# A minibinder against protocadherin-15, change by change

Our starting design was a 74-residue minibinder that lay against a cadherin domain of human protocadherin-15, with one strand paired to a target strand and a helix resting alongside.

Target sequence: PEISYDVYVYTDMRPGDSVIQLTAVDADEGSNGEITYEILVGAQGDFIINKTTGLITIAPGVEMIVGRTYALTVQAADNAPPAERRNSICTVYIEVLPPNNQSPPRF

Starting design: DERFEYGNFVAELFEGQDGDNRYFAANIEPLDPELNKGRAYIVATIFLLPFKRLKDARRMARHILRARERRARQ

Co-folded model of the target and the binder:
């Protein structure tokens, strides 16, 4: 029962477009210091995360290719020394789709 | 009907605005608030940017949660 999320991206999205916003929640401490976000593996150079906000976006210079899938392992960790450091892990599954196939464009 | 549950997660669908563009998004978080007792956990906001009608955004958000449940059963 690991925490994971699924999200789609579309081929008409551009570098810098938002994919998913991740937020670490620590109900025990509330505002317990700074959180750093990092994609540990799986991005294949196509996605980046803002280390301060947790927003995942399409990386610069990247073109989305229909049918690709990704499994990003993302860590949210505080900035404590290793013995006191707390972290959380989740997986973000991404699938690339063509532009909105539910409502084909009309010209 | 902006809030629904599936598996161990709950989603809250909402509308946002980026300049002149309306969009839909879903806040997704664990259903059981005790999951974070003594630990931090990660919640998500998923952007549903292509969908301009609430019914389409809702359908996609539910599809996303069902896909997550199928994955968890593996």

All structures and outcomes here were predicted by a model, and none was tested experimentally.

Binder Y41, V43 and T45 made backbone hydrogen bonds with target V25, T23 and Q21. From the binder's helix, M60, H63 and I64 met target Y8, while R71 formed a salt bridge with target D6. Each step began from the best design so far, which we'll call the template.

## 1. P50->G + F51->Y + A67->Q

The prediction placed P50->G + F51->Y + A67->Q above the starting design, making this variant the template. Binder Y51, with its added hydroxyl, hydrogen-bonded to target Y10, which P50 had previously touched. Binder Q67 kept alanine's contact with target D6, and binder F47 gained a backbone bond to target V19. No single change could be given the credit.

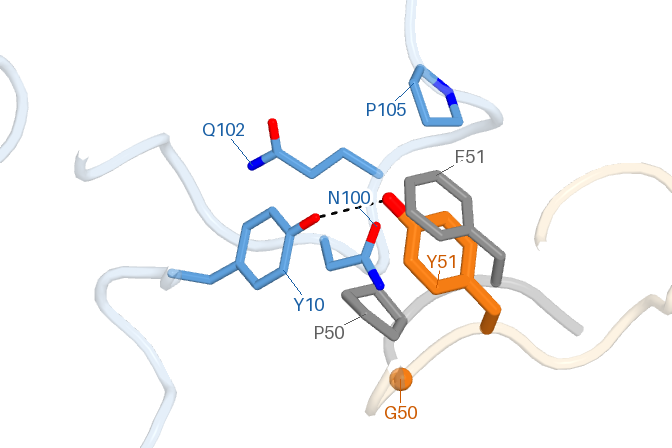
F51->Y and P50->G near target Y10, N100, Q102 and P105, with old side chains gray, new ones orange and target residues blue. Here and below, any dashes link polar atoms that lie close in one sampled model; the discussion ignores those that don't recur across predictions.

## 2. N36->Y

The N36->Y variant was predicted to bind more avidly, and we carried it forward. In this binder loop, asparagine had only grazed target I3, whereas tyrosine lay against both P1 and I3. Its broad ring probably covered that nonpolar patch better.

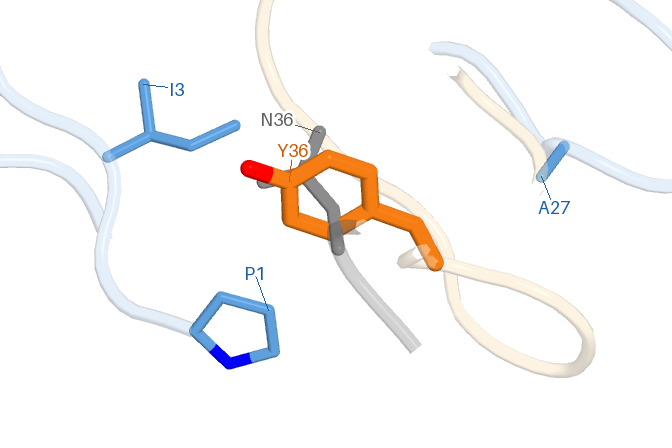
N36->Y beside target P1, I3 and A27.

## 3. Y36->M + F47->N + R68->K

By the model's reckoning, Y36->M + F47->N + R68->K gave a far weaker binder, so the template stayed. Binder F47 had nestled among target S18, V19, I20 and L55, a largely hydrophobic surface that asparagine hardly reached. Binder M36 let go of target P1 and I3, although K68 bonded to the backbone of target S4. Losing both aromatic rings was a plausible cause.

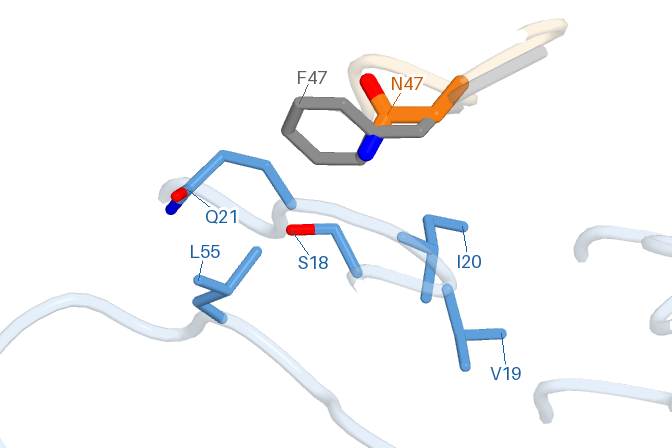
F47->N beside target S18, V19, I20, Q21 and L55.

## 4. A11->V + K37->G + R71->K

Once A11->V + K37->G + R71->K was introduced, predicted binding became much weaker, and we set the variant aside. Binder K71 lacked arginine's contacts with target D6 and Y93, binder G37 lost a glancing contact, and position 11 stayed off the interface. The whole binder also sat differently, so we couldn't blame the lost salt bridge alone.

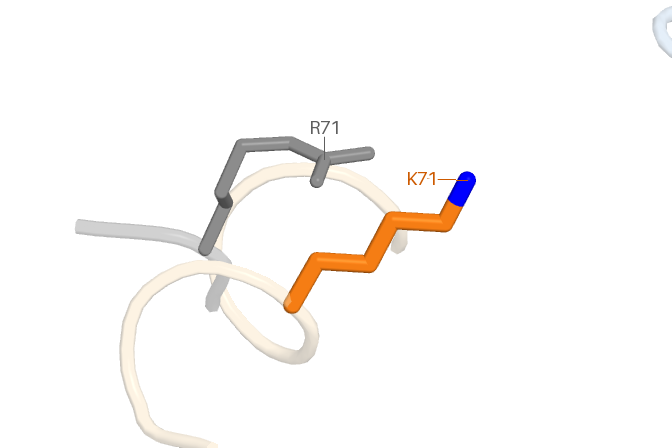
R71->K, with the old binder laid onto the new pose and no target residue near enough to draw.

## 5. R39->P

The model suggested that R39->P left affinity far lower, and the template stood. Binder R39 had shared a backbone hydrogen bond with target A27. Proline leaned on target R86 instead, and neighbouring G38 lost its bond to target D28. The rigid ring may have distorted the loop.

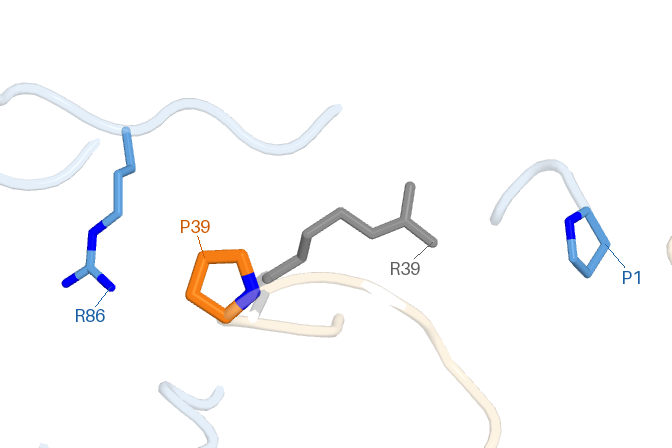
R39->P with target P1 and R86.

## 6. R68->Y

The calculation put R68->Y far below the template, so arginine remained. It had rested on target S4, while tyrosine reached target Y5 and bonded to the backbone of D6. Meanwhile binder F9 lost target Y5, and binder F47 lost its bond to target V19. Accommodating the ring perhaps cost more elsewhere than it earned locally.

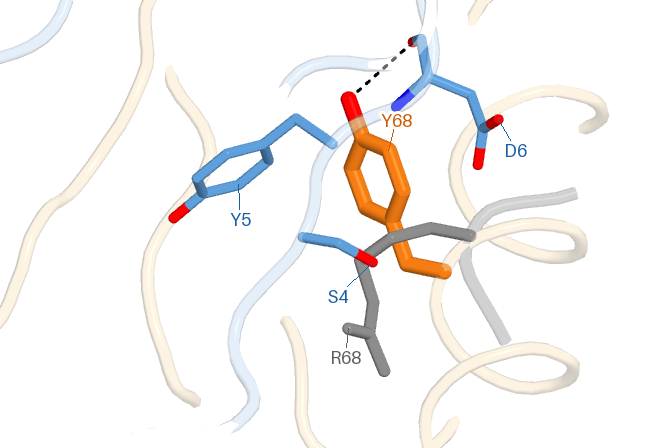
R68->Y beside target S4, Y5 and D6.

## 7. R39->I

The R39->I variant was expected to bind far less avidly and was dropped. It could not be placed reliably, leaving the fate of the bond to target A27 unknown. Isoleucine has the backbone NH that proline lacks, yet both fared badly, perhaps because both restrict the loop's shape or remove its charge.

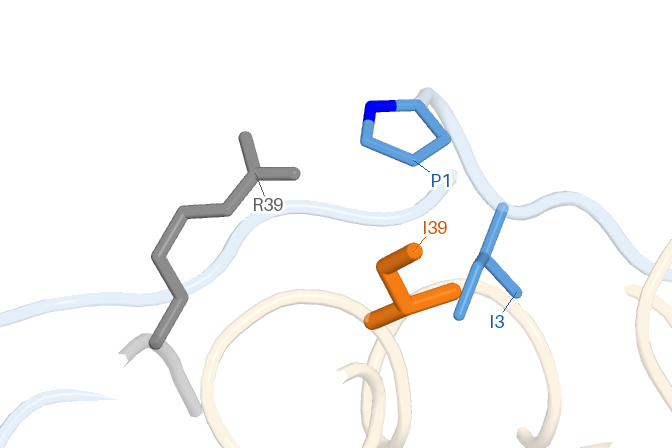
R39->I, laid onto the earlier design's pose, near target P1 and I3.

## 8. F9->L

The model judged F9->L a weaker binder, and we kept phenylalanine. Its ring had covered target I3 and Y5, whereas leucine made no lasting contact. Binder Y36 and Y41 also lost target I3, suggesting that F9 supported a shared hydrophobic cluster.

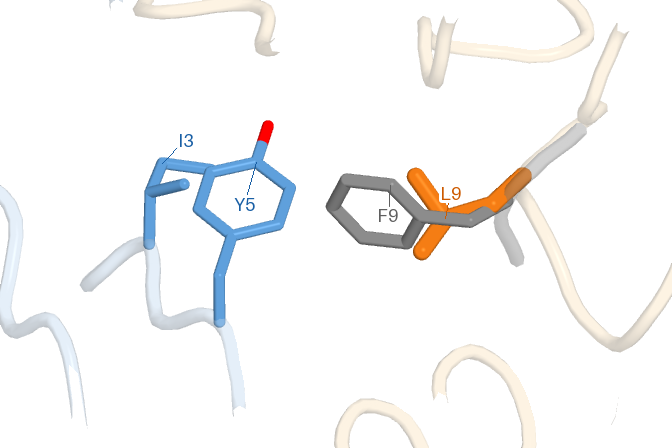
F9->L opposite target I3 and Y5.

## 9. A40->L

With A40->L, predicted binding became tighter, and this variant became the template. Alanine had offered just a backbone hydrogen bond to target S88. Leucine kept it and reached target D26 and R86. Even charged residues have nonpolar carbons, and leucine probably settled against those.

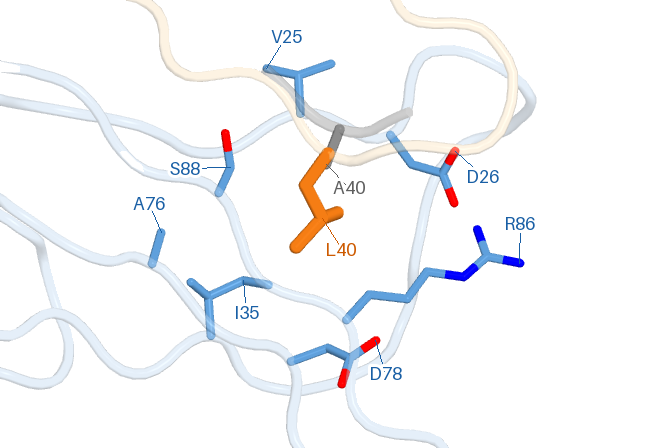
A40->L among target residues including D26, I35, R86 and S88.

## 10. K37->T + L40->E + D56->M

The model indicated that K37->T + L40->E + D56->M left affinity much lower, so none was kept. In the template, binder L40 had lain against target D26 and R86, while binder K37 and D56 only skimmed the surface. Glutamate might have been repelled by target D26, but there was no dependable placement to confirm it.

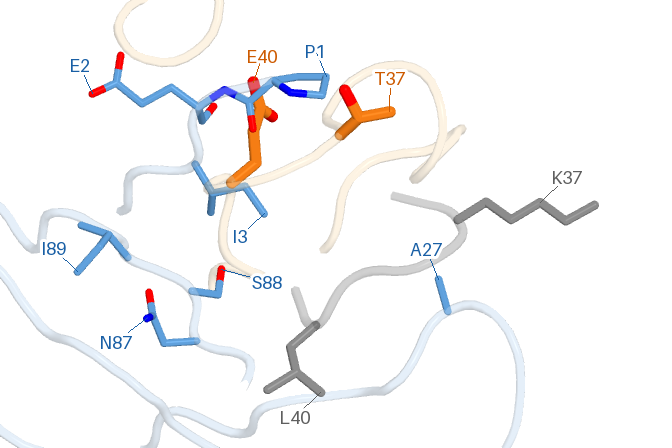
L40->E and K37->T, laid onto the earlier design's pose, near target residues including I3, A27 and S88.

## 11. Y41->R + A44->V + I46->N

The prediction ranked Y41->R + A44->V + I46->N far below the template, which we retained. Binder Y41 had contacted target V25 and A27, while binder A44 and I46 shared target I20. The variant had no trustworthy pose. Adding charge, bulk and polarity together plausibly disrupted this hydrophobic stretch of the pairing strand.

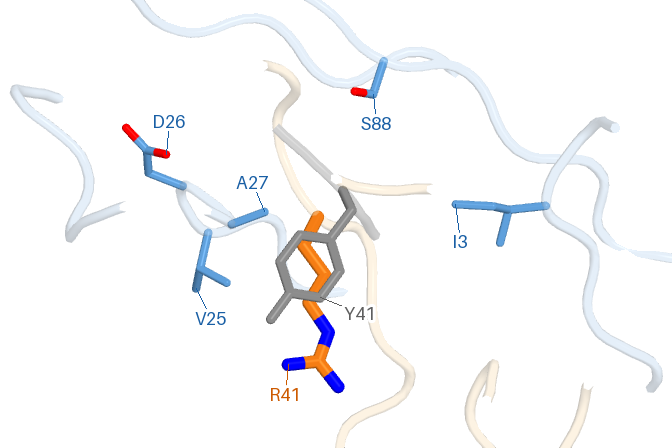
Y41->R with target I3, V25, D26, A27 and S88.

## 12. V43->T

The V43->T variant was predicted to bind about as well as the template, so valine stayed. Valine had touched target T23 and V25. Threonine, similar in shape, preserved the backbone pairing with T23 and added a hydrogen bond to that residue's backbone, apparently an even trade for the packing.

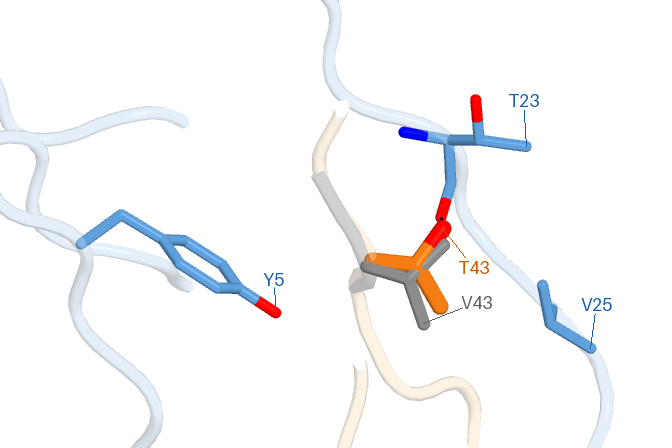
V43->T beside target Y5, T23 and V25.

## 13. Y36->F + I42->W + H63->L

By the model's estimate, Y36->F + I42->W + H63->L made a far weaker binder, and it went no further. Binder I42 had occupied a pocket of target L22, A76, S88, I89 and C90. Tryptophan touched still more residues, but neighbouring binder V43 lost its packing, hinting at crowding. Binder F36 also withdrew from target P1 and I3, and binder L63 lacked histidine's bond to target Y8. Any of these could have mattered.

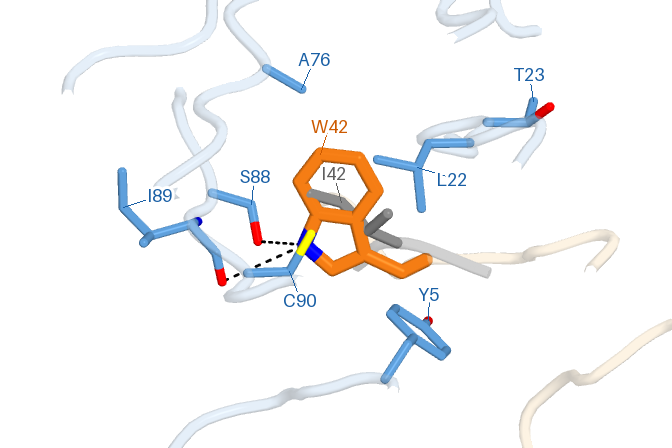
I42->W among target residues including L22, A76, S88, I89 and C90.

## 14. M60->D

Once M60->D went in, modelled binding became much weaker, so methionine stayed. It had nestled against target Y8, P104 and P105, whereas aspartate met target F107. Binder H63 and Y51 also lost their hydrogen bonds to target Y8 and Y10. A short, charged side chain probably suited this patch of rings poorly.

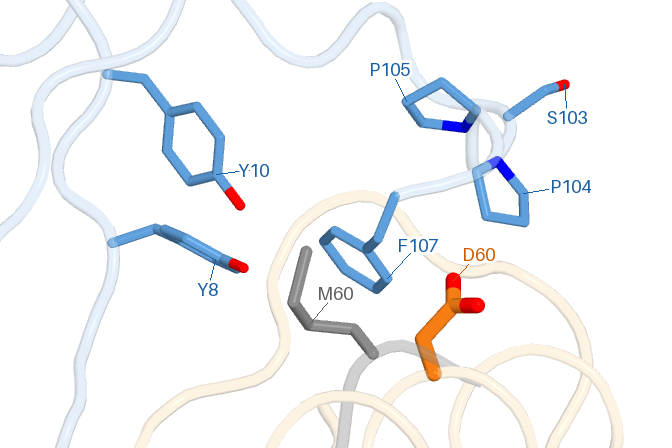
M60->D near target residues including Y8, P104, P105 and F107.

## 15. V43->N

The model suggested that V43->N lowered affinity, and the template held. Asparagine kept the backbone pairing with target T23 but lost valine's packing against T23 and V25. Since threonine had been tolerated, the likelier problem was losing the beta-branched shape that favors strands, rather than polarity itself.

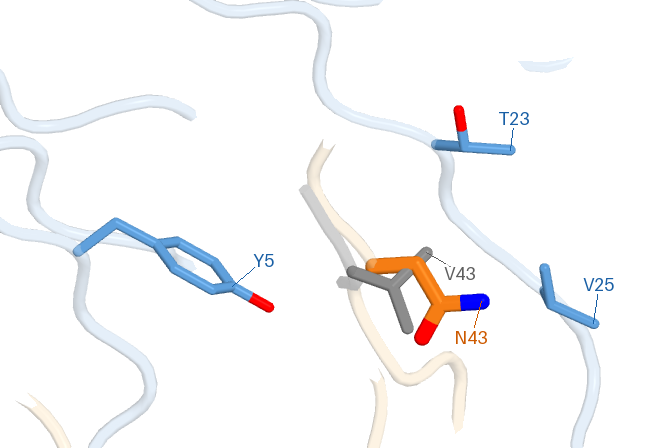
V43->N beside target Y5, T23 and V25.

## 16. I28->V + P33->V + I46->S

The calculation placed I28->V + P33->V + I46->S far below the template, and we discarded it. Binder I28 had touched target Y5, binder I46 had covered target V7 and I20, and binder P33 had only brushed target A27. No reliable pose emerged to explain the result. As in step 11, position 46 turned polar, but neither step isolated that change.

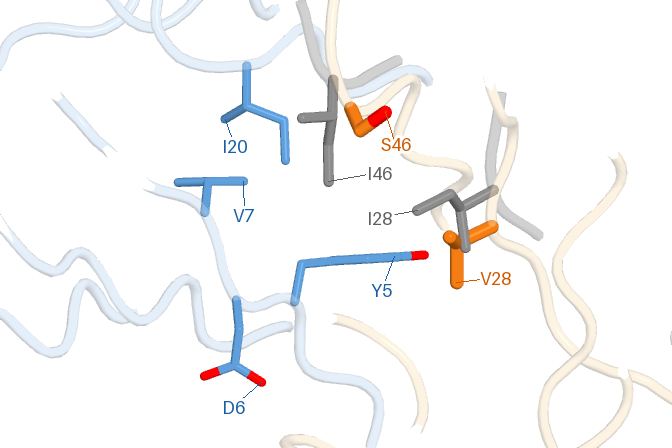
I46->S and I28->V with target Y5, D6, V7 and I20.

## What this target wants

The best design was the template from step 9, carrying N36->Y + A40->L + P50->G + F51->Y + A67->Q. It was predicted to bind far better than the start.

Final design: DERFEYGNFVAELFEGQDGDNRYFAANIEPLDPELYKGRLYIVATIFLLGYKRLKDARRMARHILRQRERRARQ

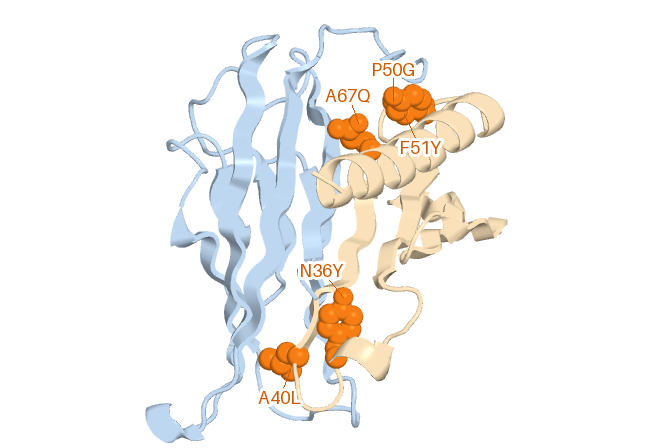
The final complex, with the target pale blue, the binder pale orange and side chains that differ from the start as orange spheres.

So what should you take away? The predictions favored a largely hydrophobic binder strand paired with target Q21 through V25, with leucine at binder position 40 and a beta-branched residue at 43. They also favored aromatic rings at binder positions 9 and 36, over target I3, along with methionine at 60 and arginine at 39 and 68.

Grouped changes gave less certain support to binder I42 in its pocket, to Y41, A44, I46 and F47 along the strand, and to the polar contacts of binder Y51, H63 and R71.

The predictions argued against constraining the binder loop at 39, putting charge on the hydrophobic patch at 60, and adding large rings whose new contacts came at the expense of existing ones.